# Tuning a minibinder against a DUF2383 domain-containing protein

The starting design is an 84-residue minibinder that lays its first and fourth helices against a helical, largely nonpolar patch on a DUF2383 domain-containing protein from the Bacteroidota/Chlorobiota group. All structures and outcomes here are computed predictions rather than measurements, and real binding may differ.

Target sequence: METNKTIDALNNLVEINNDRVEGYETALKETDAADLKTLFKNLIGTSQNNLNALSEEVLRLGGEPTASTRITGKFFRAWMDVKAALTGNDRHQILASCEFGEDKALEAYEEALKDSSKFSPEQVTMIREQQTRLRADHDRVRSLRDAAA

Starting binder: GPSIAELPEELFQLAREDDGGELSKATKRRMVRPLRLLDARGFLSEEDRAVVRAAARGSASNEAFFELLYRVFQRINAYRRANR

The two are predicted to dock like this:
């Protein structure tokens, strides 16, 4: 197993969770609804737990966990702010933006698992458990978006 | 002409057509017009204009182009906060 390739692949997932934390921090600023603020804080917590496990594994392998986010994520967050201002912080539109971001996070986990040869069986198990939790979070956001329609 | 609201919406919808993660050369070229309209409104720096010119030639990287979009949208956000 090539350790540098494993570190890079784990850091791609670290970066996606960094994006997710910043995405929900953006969404927190966009809403005054107490229930959405609670939801978004819980979703940040999911990614912080993912980050803890991923970062621990990167450190164990002798790498350094990345603090960076993707430029596509930064663009998306800037767009979220434009959209919120245009719609007057519309509940459905905020949740739709969040659901779109959730789709992108799930796609990244799916792509990582397609080439699971970069990971040990224990790392694959960890990544799949994280994916399962992210899917539950995604489904919750989608359900609330649909109820807000 | 298109408003400050309509131009960012057009740019986002174009980005979504290529699944949001990678922009084809054709998509970047289609974004040149709305970006030049935003430039006329004062939202692009010289660095941003250089990336738009590269996109028109088909030579802009995805990373440079997303950085351009991010900077432009941040300026739009700053303008709207200042003019609320």
């Amino acid at each position: 197993m090539e350790t540098n390739k494993t570190i890079d692949a784990l850091n791609n997932l670290v970066e996606i969770n960094n994006d997710r934390v910043e995405g929900y921090e953006t969404a927190l600023k966009e809403t005054d609804a107490a229930d959405l603020k609670t939801l978004f804080k819980n979703l940040i917590g999911t990614s912080q737990n993912n980050l803890n496990a991923l970062s621990e594994e990167v450190l164990r392998l002798g790498g350094e966990p990345t603090a960076s986010t993707r430029i596509t994520g930064k663009f998306f967050r800037a767009w979220m702010d434009v959209k919120a201002a245009l719609t007057g912080n519309d509940r459905h539109q905020i949740l739709a933006s969040c659901e779109f971001g959730e789709d992108k996070a799930l796609e990244a986990y799916e792509e990582a698992l397609k080439d699971s040869s970069k990971f040990s069986p224990e790392q694959v198990t960890m990544i799949r458990e994280q994916q399962t939790r992210l899917r539950a979070d995604h489904d919750r956001v989608r359900s609330l978006r649909d109820a807000a329609a | 002409g298109p408003s400050i609201a309509e131009l960012p919406e057009e740019l986002f919808q174009l980005a979504r057509e290529d699944d949001g993660g990678e922009l084809s050369k054709a998509t970047k070229r289609r974004m040149v017009r709305p970006l030049r309209l935003l430039d006329a409104r004062g939202f692009l720096s010289e660095e941003d204009r250089a990336v738009v010119r590269a996109a028109a030639r088909g030579s802009a990287s995805n990373e440079a182009f997303f950085e351009l979009l991010y900077r432009v949208f941040q300026r739009i956000n700053a303008y709207r906060r200042a003019n609320r």

Binder helix 1 sets Phe12 among the target's aromatic rings, while helix 4 runs from target Ile71 to Ala85. Each mutant is made from, and compared with, the parent sequence, meaning the best design so far.

## Y70F

Q: Binder Tyr70, in helix 4, lies against target Lys74, Phe75 and Ala78. What happens without its hydroxyl?

A: The replacement is predicted to be deleterious. No reliable binding pose emerges, and the original contacts do not explain why so small a change matters.

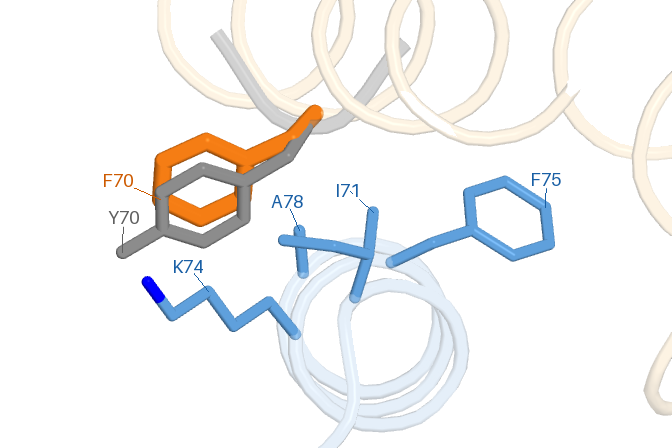
Y70F, with the old side chain in gray, the new one in orange, and target Ile71, Lys74, Phe75 and Ala78 in blue. Each close-up shows one of several predicted models, with close polar atoms joined by dashes; the text goes by what most predictions agree on, which may be fewer bonds.

## E67K

Q: Binder Glu67, in helix 4, touches target Ile71. What does reversing its charge do?

A: The predicted effect is deleterious, and the binder's placement becomes uncertain. Repulsion from target Lys74 is one possible cause.

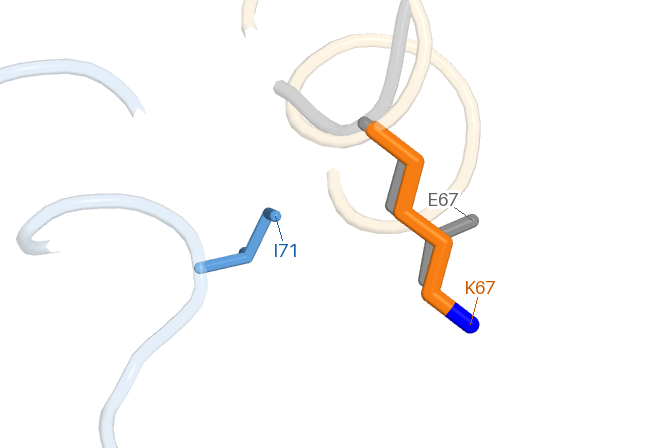
E67K overlaid on the parent's pose, beside target Ile71.

## L69Y/I76K

Q: In binder helix 4, Leu69 meets target Phe75 and Ile76 grazes target Val82. How do tyrosine and lysine fare there?

A: Together they are predicted to be deleterious, leaving no convincing complex. Both bring polar groups toward nonpolar surface, so either could be responsible.

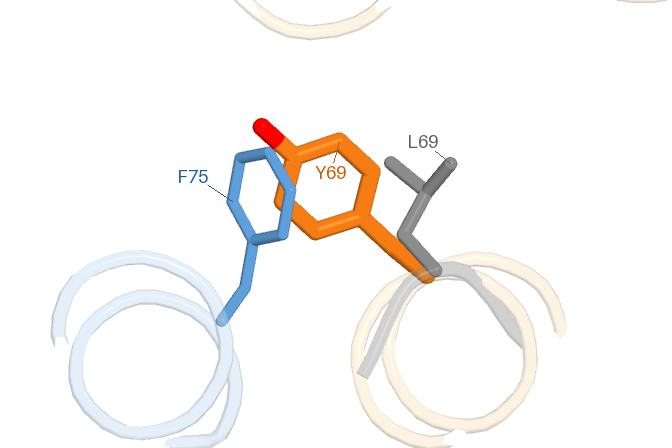
L69Y overlaid on the parent's pose, beside target Phe75.

## E9L/N77Q

Q: Binder Glu9, in helix 1, forms a salt bridge with target Lys83. Binder Asn77, in helix 4, hydrogen-bonds to the target backbone at Ala78 and Val82 and touches Asp81. What if they become leucine and glutamine?

A: This mutant is predicted to be deleterious and finds no settled pose. Leucine cannot form the salt bridge and glutamine may overreach the backbone, but their effects cannot be separated.

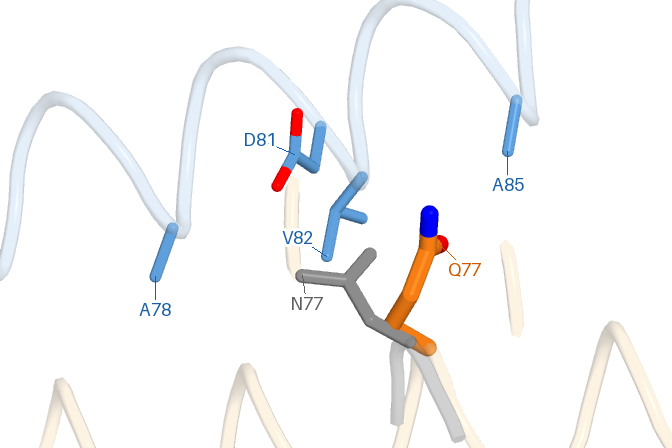
N77Q with target Ala78, Asp81, Val82 and Ala85.

## G20S/F73V

Q: Binder Gly20, in a loop, has no steady target contact, while Phe73 in helix 4 meets target Phe75, Ala78, Trp79 and Val82. What do serine and valine do?

A: The prediction is deleterious, with no dependable pose. Valine probably leaves much of the ring's space empty, though the serine may contribute.

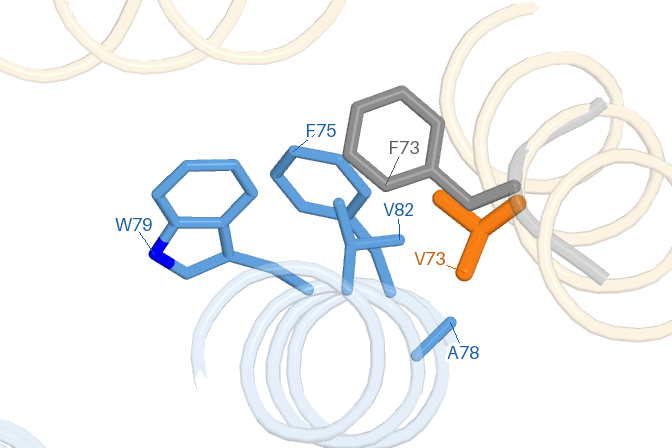
F73V overlaid on the parent's pose, with target Phe75, Ala78, Trp79 and Val82.

## F12M

Q: Binder Phe12 sits among target Phe75, Phe76, Trp79 and Phe100. How does methionine compare?

A: Methionine is predicted to be deleterious, and the complex is poorly defined. A flexible chain likely fits these aromatic neighbors less well than a flat ring.

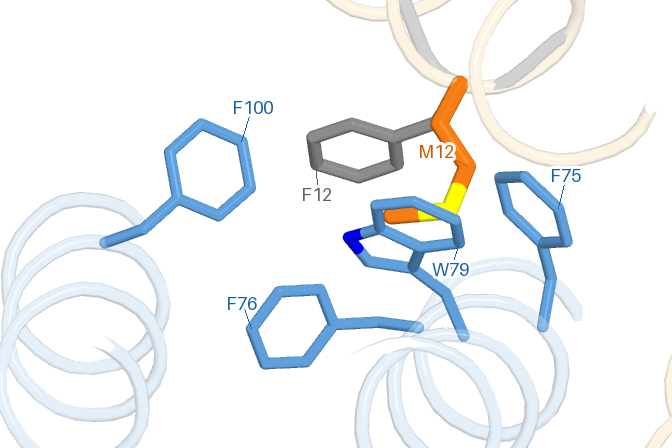
F12M overlaid on the parent's pose, with target Phe75, Phe76, Trp79 and Phe100.

## F12Q/N77T

Q: What if binder Phe12, in that aromatic cluster, becomes glutamine, while Asn77, bonded to the target backbone, becomes threonine?

A: The pair is predicted to be deleterious, with no trustworthy placement. Burying an amide among rings is probably costly, and threonine may also lose the hydrogen bonds.

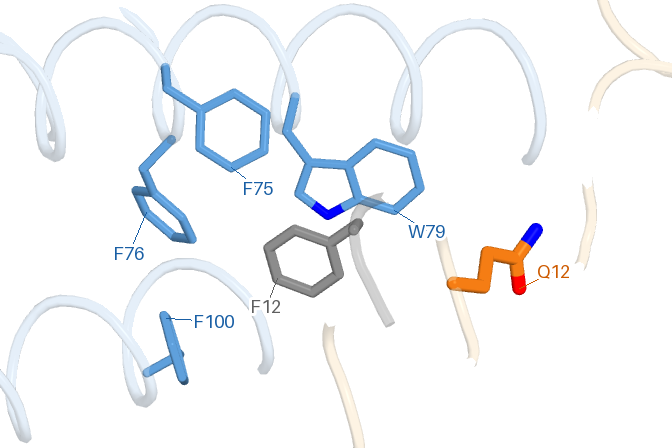
F12Q overlaid on the parent's pose, with target Phe75, Phe76, Trp79 and Phe100.

## F66Y

Q: Binder Phe66, in helix 4, covers target Ile71, Thr72 and Phe75. What does adding a hydroxyl do?

A: It is predicted to be beneficial, and F66Y joins the parent sequence. Tyrosine touches the same residues, so the contacts do not explain the gain. Its polar tip may suit a partly exposed site.

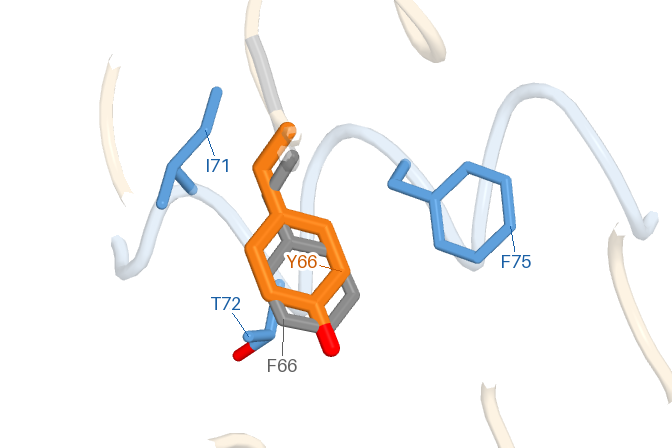
F66Y with target Ile71, Thr72 and Phe75.

## Y70M

Q: How does methionine fare in place of binder Tyr70, against target Lys74, Phe75 and Ala78?

A: A deleterious effect is predicted. Methionine trades target Ala78 for Ile71, and binder Asn77 loses its hydrogen bond to Ala78. The flexible side chain may be costly to hold in place.

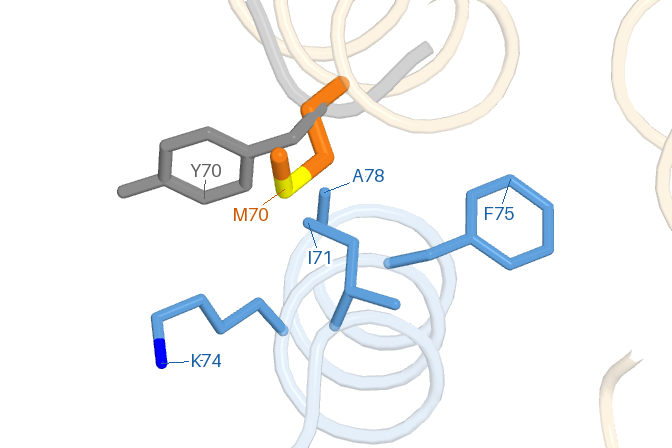
Y70M with target Ile71, Lys74, Phe75 and Ala78.

## F12W

Q: Binder Phe12 contacts target Phe75, Phe76, Trp79 and Phe100. What about tryptophan, a larger aromatic?

A: Tryptophan is predicted to be strongly deleterious, and no clear pose remains. Taken with the methionine result, this suggests that the site selects for phenylalanine's size and shape.

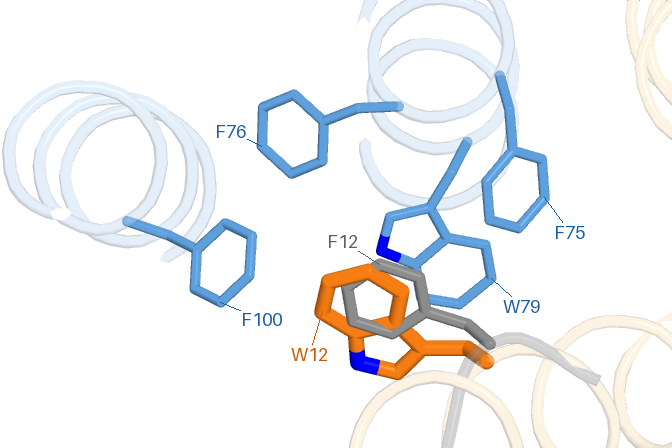
F12W overlaid on the parent's pose, with target Phe75, Phe76, Trp79 and Phe100.

## Y70I

Q: What happens when isoleucine replaces binder Tyr70, beside target Lys74, Phe75 and Ala78?

A: The replacement is predicted to be strongly beneficial and is carried forward. Ile70 meets target Ile71, Lys74 and Phe75. Elsewhere, binder Asp19 gains a backbone hydrogen bond with target Lys104, and binder Ile76 settles onto Val82. Binder Phe12 and Glu67 release target Phe100 and Ile71, respectively, and Asn77 loses its bond to Ala78.

Methionine reaches the same residues and loses that same bond, so the difference likely lies in isoleucine's compact, branched shape, which may let the binder seat better.

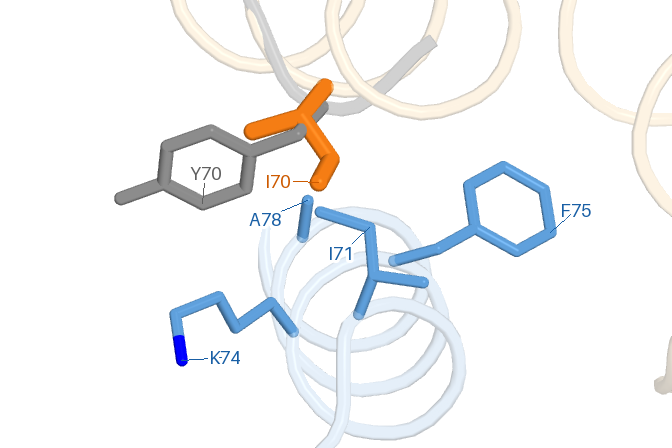
Y70I with target Ile71, Lys74, Phe75 and Ala78.

## N77M

Q: Binder Asn77 now rests against target Asp81. What does methionine do here?

A: It is predicted to be neutral, and the parent sequence keeps asparagine. Methionine also touches Asp81, and with the backbone hydrogen bonds already gone, there is probably little to lose.

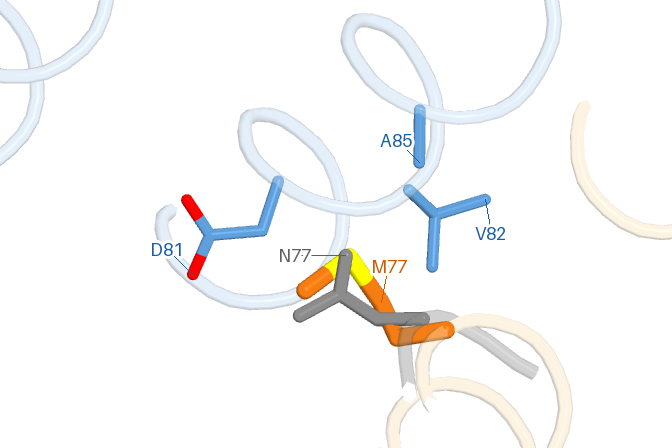
N77M with target Asp81, Val82 and Ala85.

## G20L/R80L

Q: Binder Gly20 brushes target Thr72 from its loop, and Arg80 in helix 4 lies on target Ala85 and Leu86. What if both become leucine?

A: The combination is predicted to be beneficial, and both enter the parent sequence. Leu20 reaches target Phe75 and Phe100, while Leu80 keeps arginine's partners. Binder Pro8 gains target Trp79, although Glu9 loses its salt bridge and binder Ala15 leaves Phe75. Both leucines plausibly cover nonpolar surface, and neither can take sole credit.

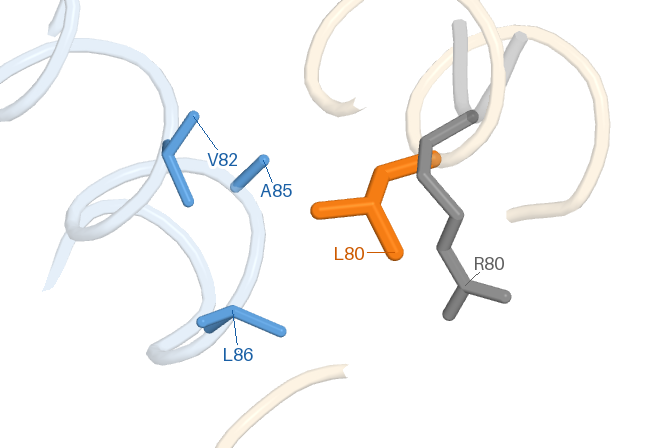
R80L with target Val82, Ala85 and Leu86.

## A5L/L80N

Q: Binder Ala5, in helix 1, touches target Leu86, and binder Leu80 covers Ala85 and Leu86. How do leucine and asparagine, respectively, compare?

A: Strongly deleterious is the prediction. Leu5 still meets Leu86, but Asn80 only skims Ala85. Lost nonpolar packing at position 80 is a likely cause, though crowding at position 5 could also matter.

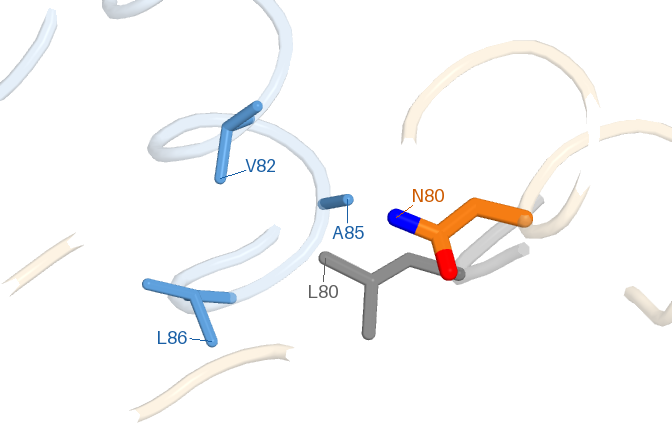
L80N with target Val82, Ala85 and Leu86.

## L69P

Q: Binder Leu69 leans on target Phe75 from helix 4. What does proline do there?

A: Proline is predicted to be deleterious. It keeps the Phe75 contact, but binder helix 1 changes partners: Pro8 and Glu9 leave target Trp79, while Glu9, Phe12 and Ala15 regain Lys83, Phe100 and Phe75, respectively. Lacking a backbone amide hydrogen, proline may distort helix 4.

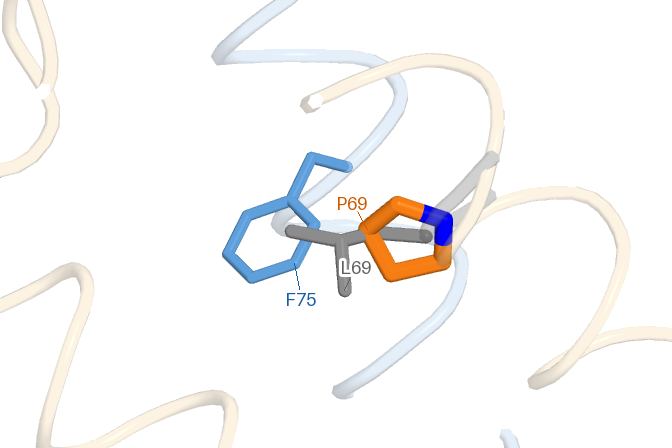
L69P with target Phe75.

## E9S

Q: Binder Glu9 now lies against target Trp79. What if it shrinks to serine?

A: The predicted effect is neutral, so Glu9 stays. Serine also touches Trp79, suggesting that this contact needs neither length nor charge.

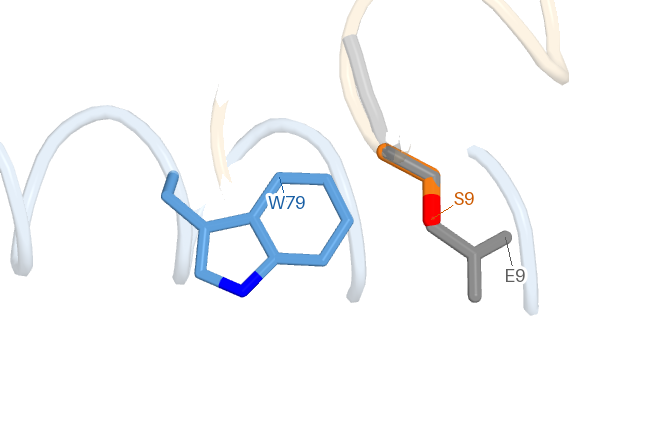
E9S with target Trp79.

## R16L

Q: Binder Arg16, in helix 1, contacts target Phe100. How does leucine fare?

A: This mutant is predicted to be neutral and is not kept. Leucine retains the contact, perhaps standing in for arginine's hydrocarbon stem.

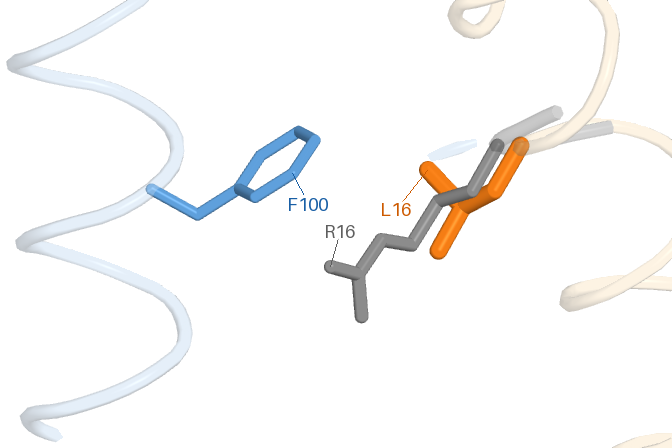
R16L with target Phe100.

## R16D/D19W

Q: Binder Arg16 touches target Phe100, and the binder's loop residue Asp19 has a backbone hydrogen bond with target Lys104. What do aspartate and tryptophan bring?

A: They are predicted to be strongly deleterious together. Asp16 meets target Trp79 and forms a salt bridge with Lys83, while Trp19 spreads over target Thr72, Phe76, Phe100 and Lys104. However, binder Ala5 loses Leu86, and Pro8 loses Trp79 and Val82. The new contacts may pry the start of helix 1 off the target.

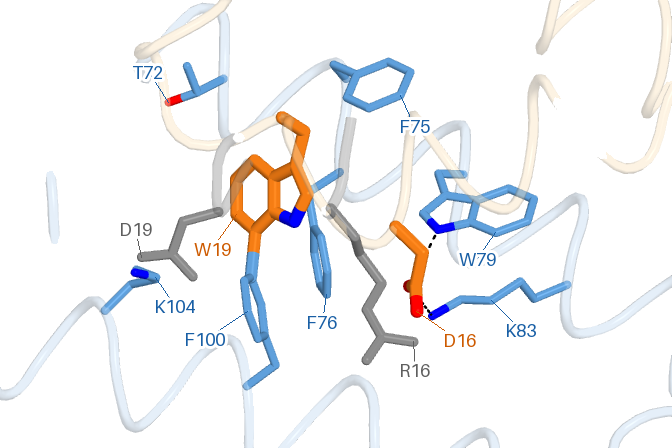
R16D/D19W with the old binder overlaid on the new pose, near target residues including Phe76, Trp79, Lys83, Phe100 and Lys104.

## P8W

Q: Binder Pro8, in helix 1, sits against target Trp79 and Val82. What happens with tryptophan?

A: The replacement is predicted to be deleterious. Trp8 adds target Lys83 and Leu86, and binder Ala15 regains Phe75, but binder Glu9 loses Trp79 and Phe73 loses Val82. The bulky ring probably gains its contacts at its neighbors' expense.

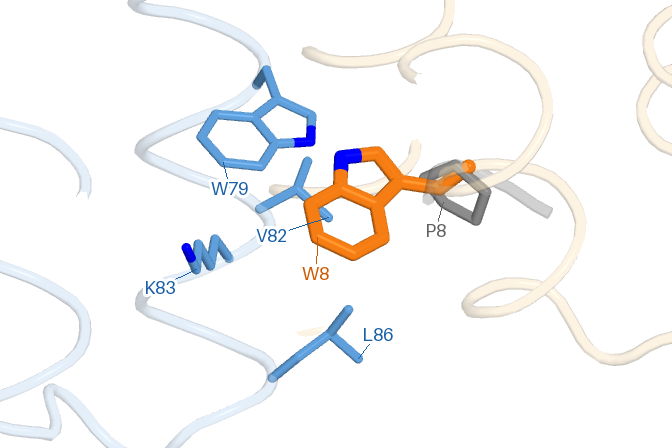
P8W with target Trp79, Val82, Lys83 and Leu86.

## G20L/F66Y/Y70I/R80L

The best design overall carries these four replacements, which together are predicted to be strongly beneficial relative to the start. Its interface is modelled with confidence.

Final binder: GPSIAELPEELFQLAREDDLGELSKATKRRMVRPLRLLDARGFLSEEDRAVVRAAARGSASNEAFYELLIRVFQRINAYLRANR

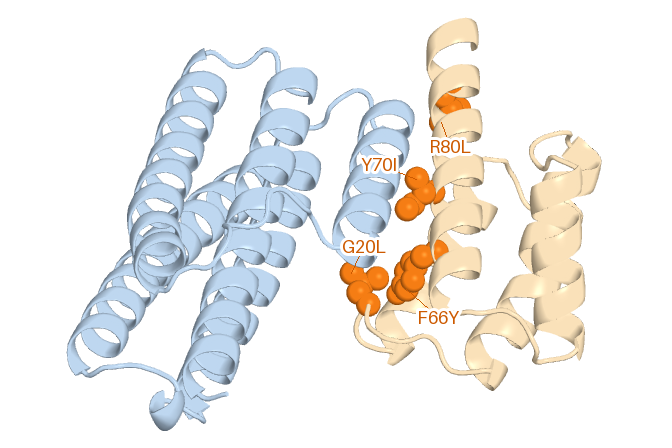
The final complex, with the target in pale blue, the binder in pale orange and the G20L/F66Y/Y70I/R80L side chains as orange spheres.

## What this target wants from a binder

The predictions favor closely fitted nonpolar side chains around target Phe75, Trp79 and Val82. Binder Phe12 and Phe73 form the center, with Leu69 alongside, and phenylalanine is preferred over every alternative tried at position 12. Near target Ile71, the favored residues are tyrosine at binder position 66 and, most clearly, compact, branched isoleucine at 70.

At the margins, leucines at binder positions 20 and 80 are favored as a pair, covering target Phe75 and Phe100 on one side and Ala85 and Leu86 on the other. Binder positions 9, 16 and 77 look more permissive, each accepting a different side chain once Ile70 is present.

The predictions argue against proline at binder position 69 and tryptophan at 8 or 12. With less certainty, because the replacements come in pairs, they also disfavor shrinking Phe73, making positions 69, 76 or 80 polar, and combining Asp16 with Trp19. Extra contacts appear to be a poor trade when they disturb the packing on target Trp79, Val82 and Leu86.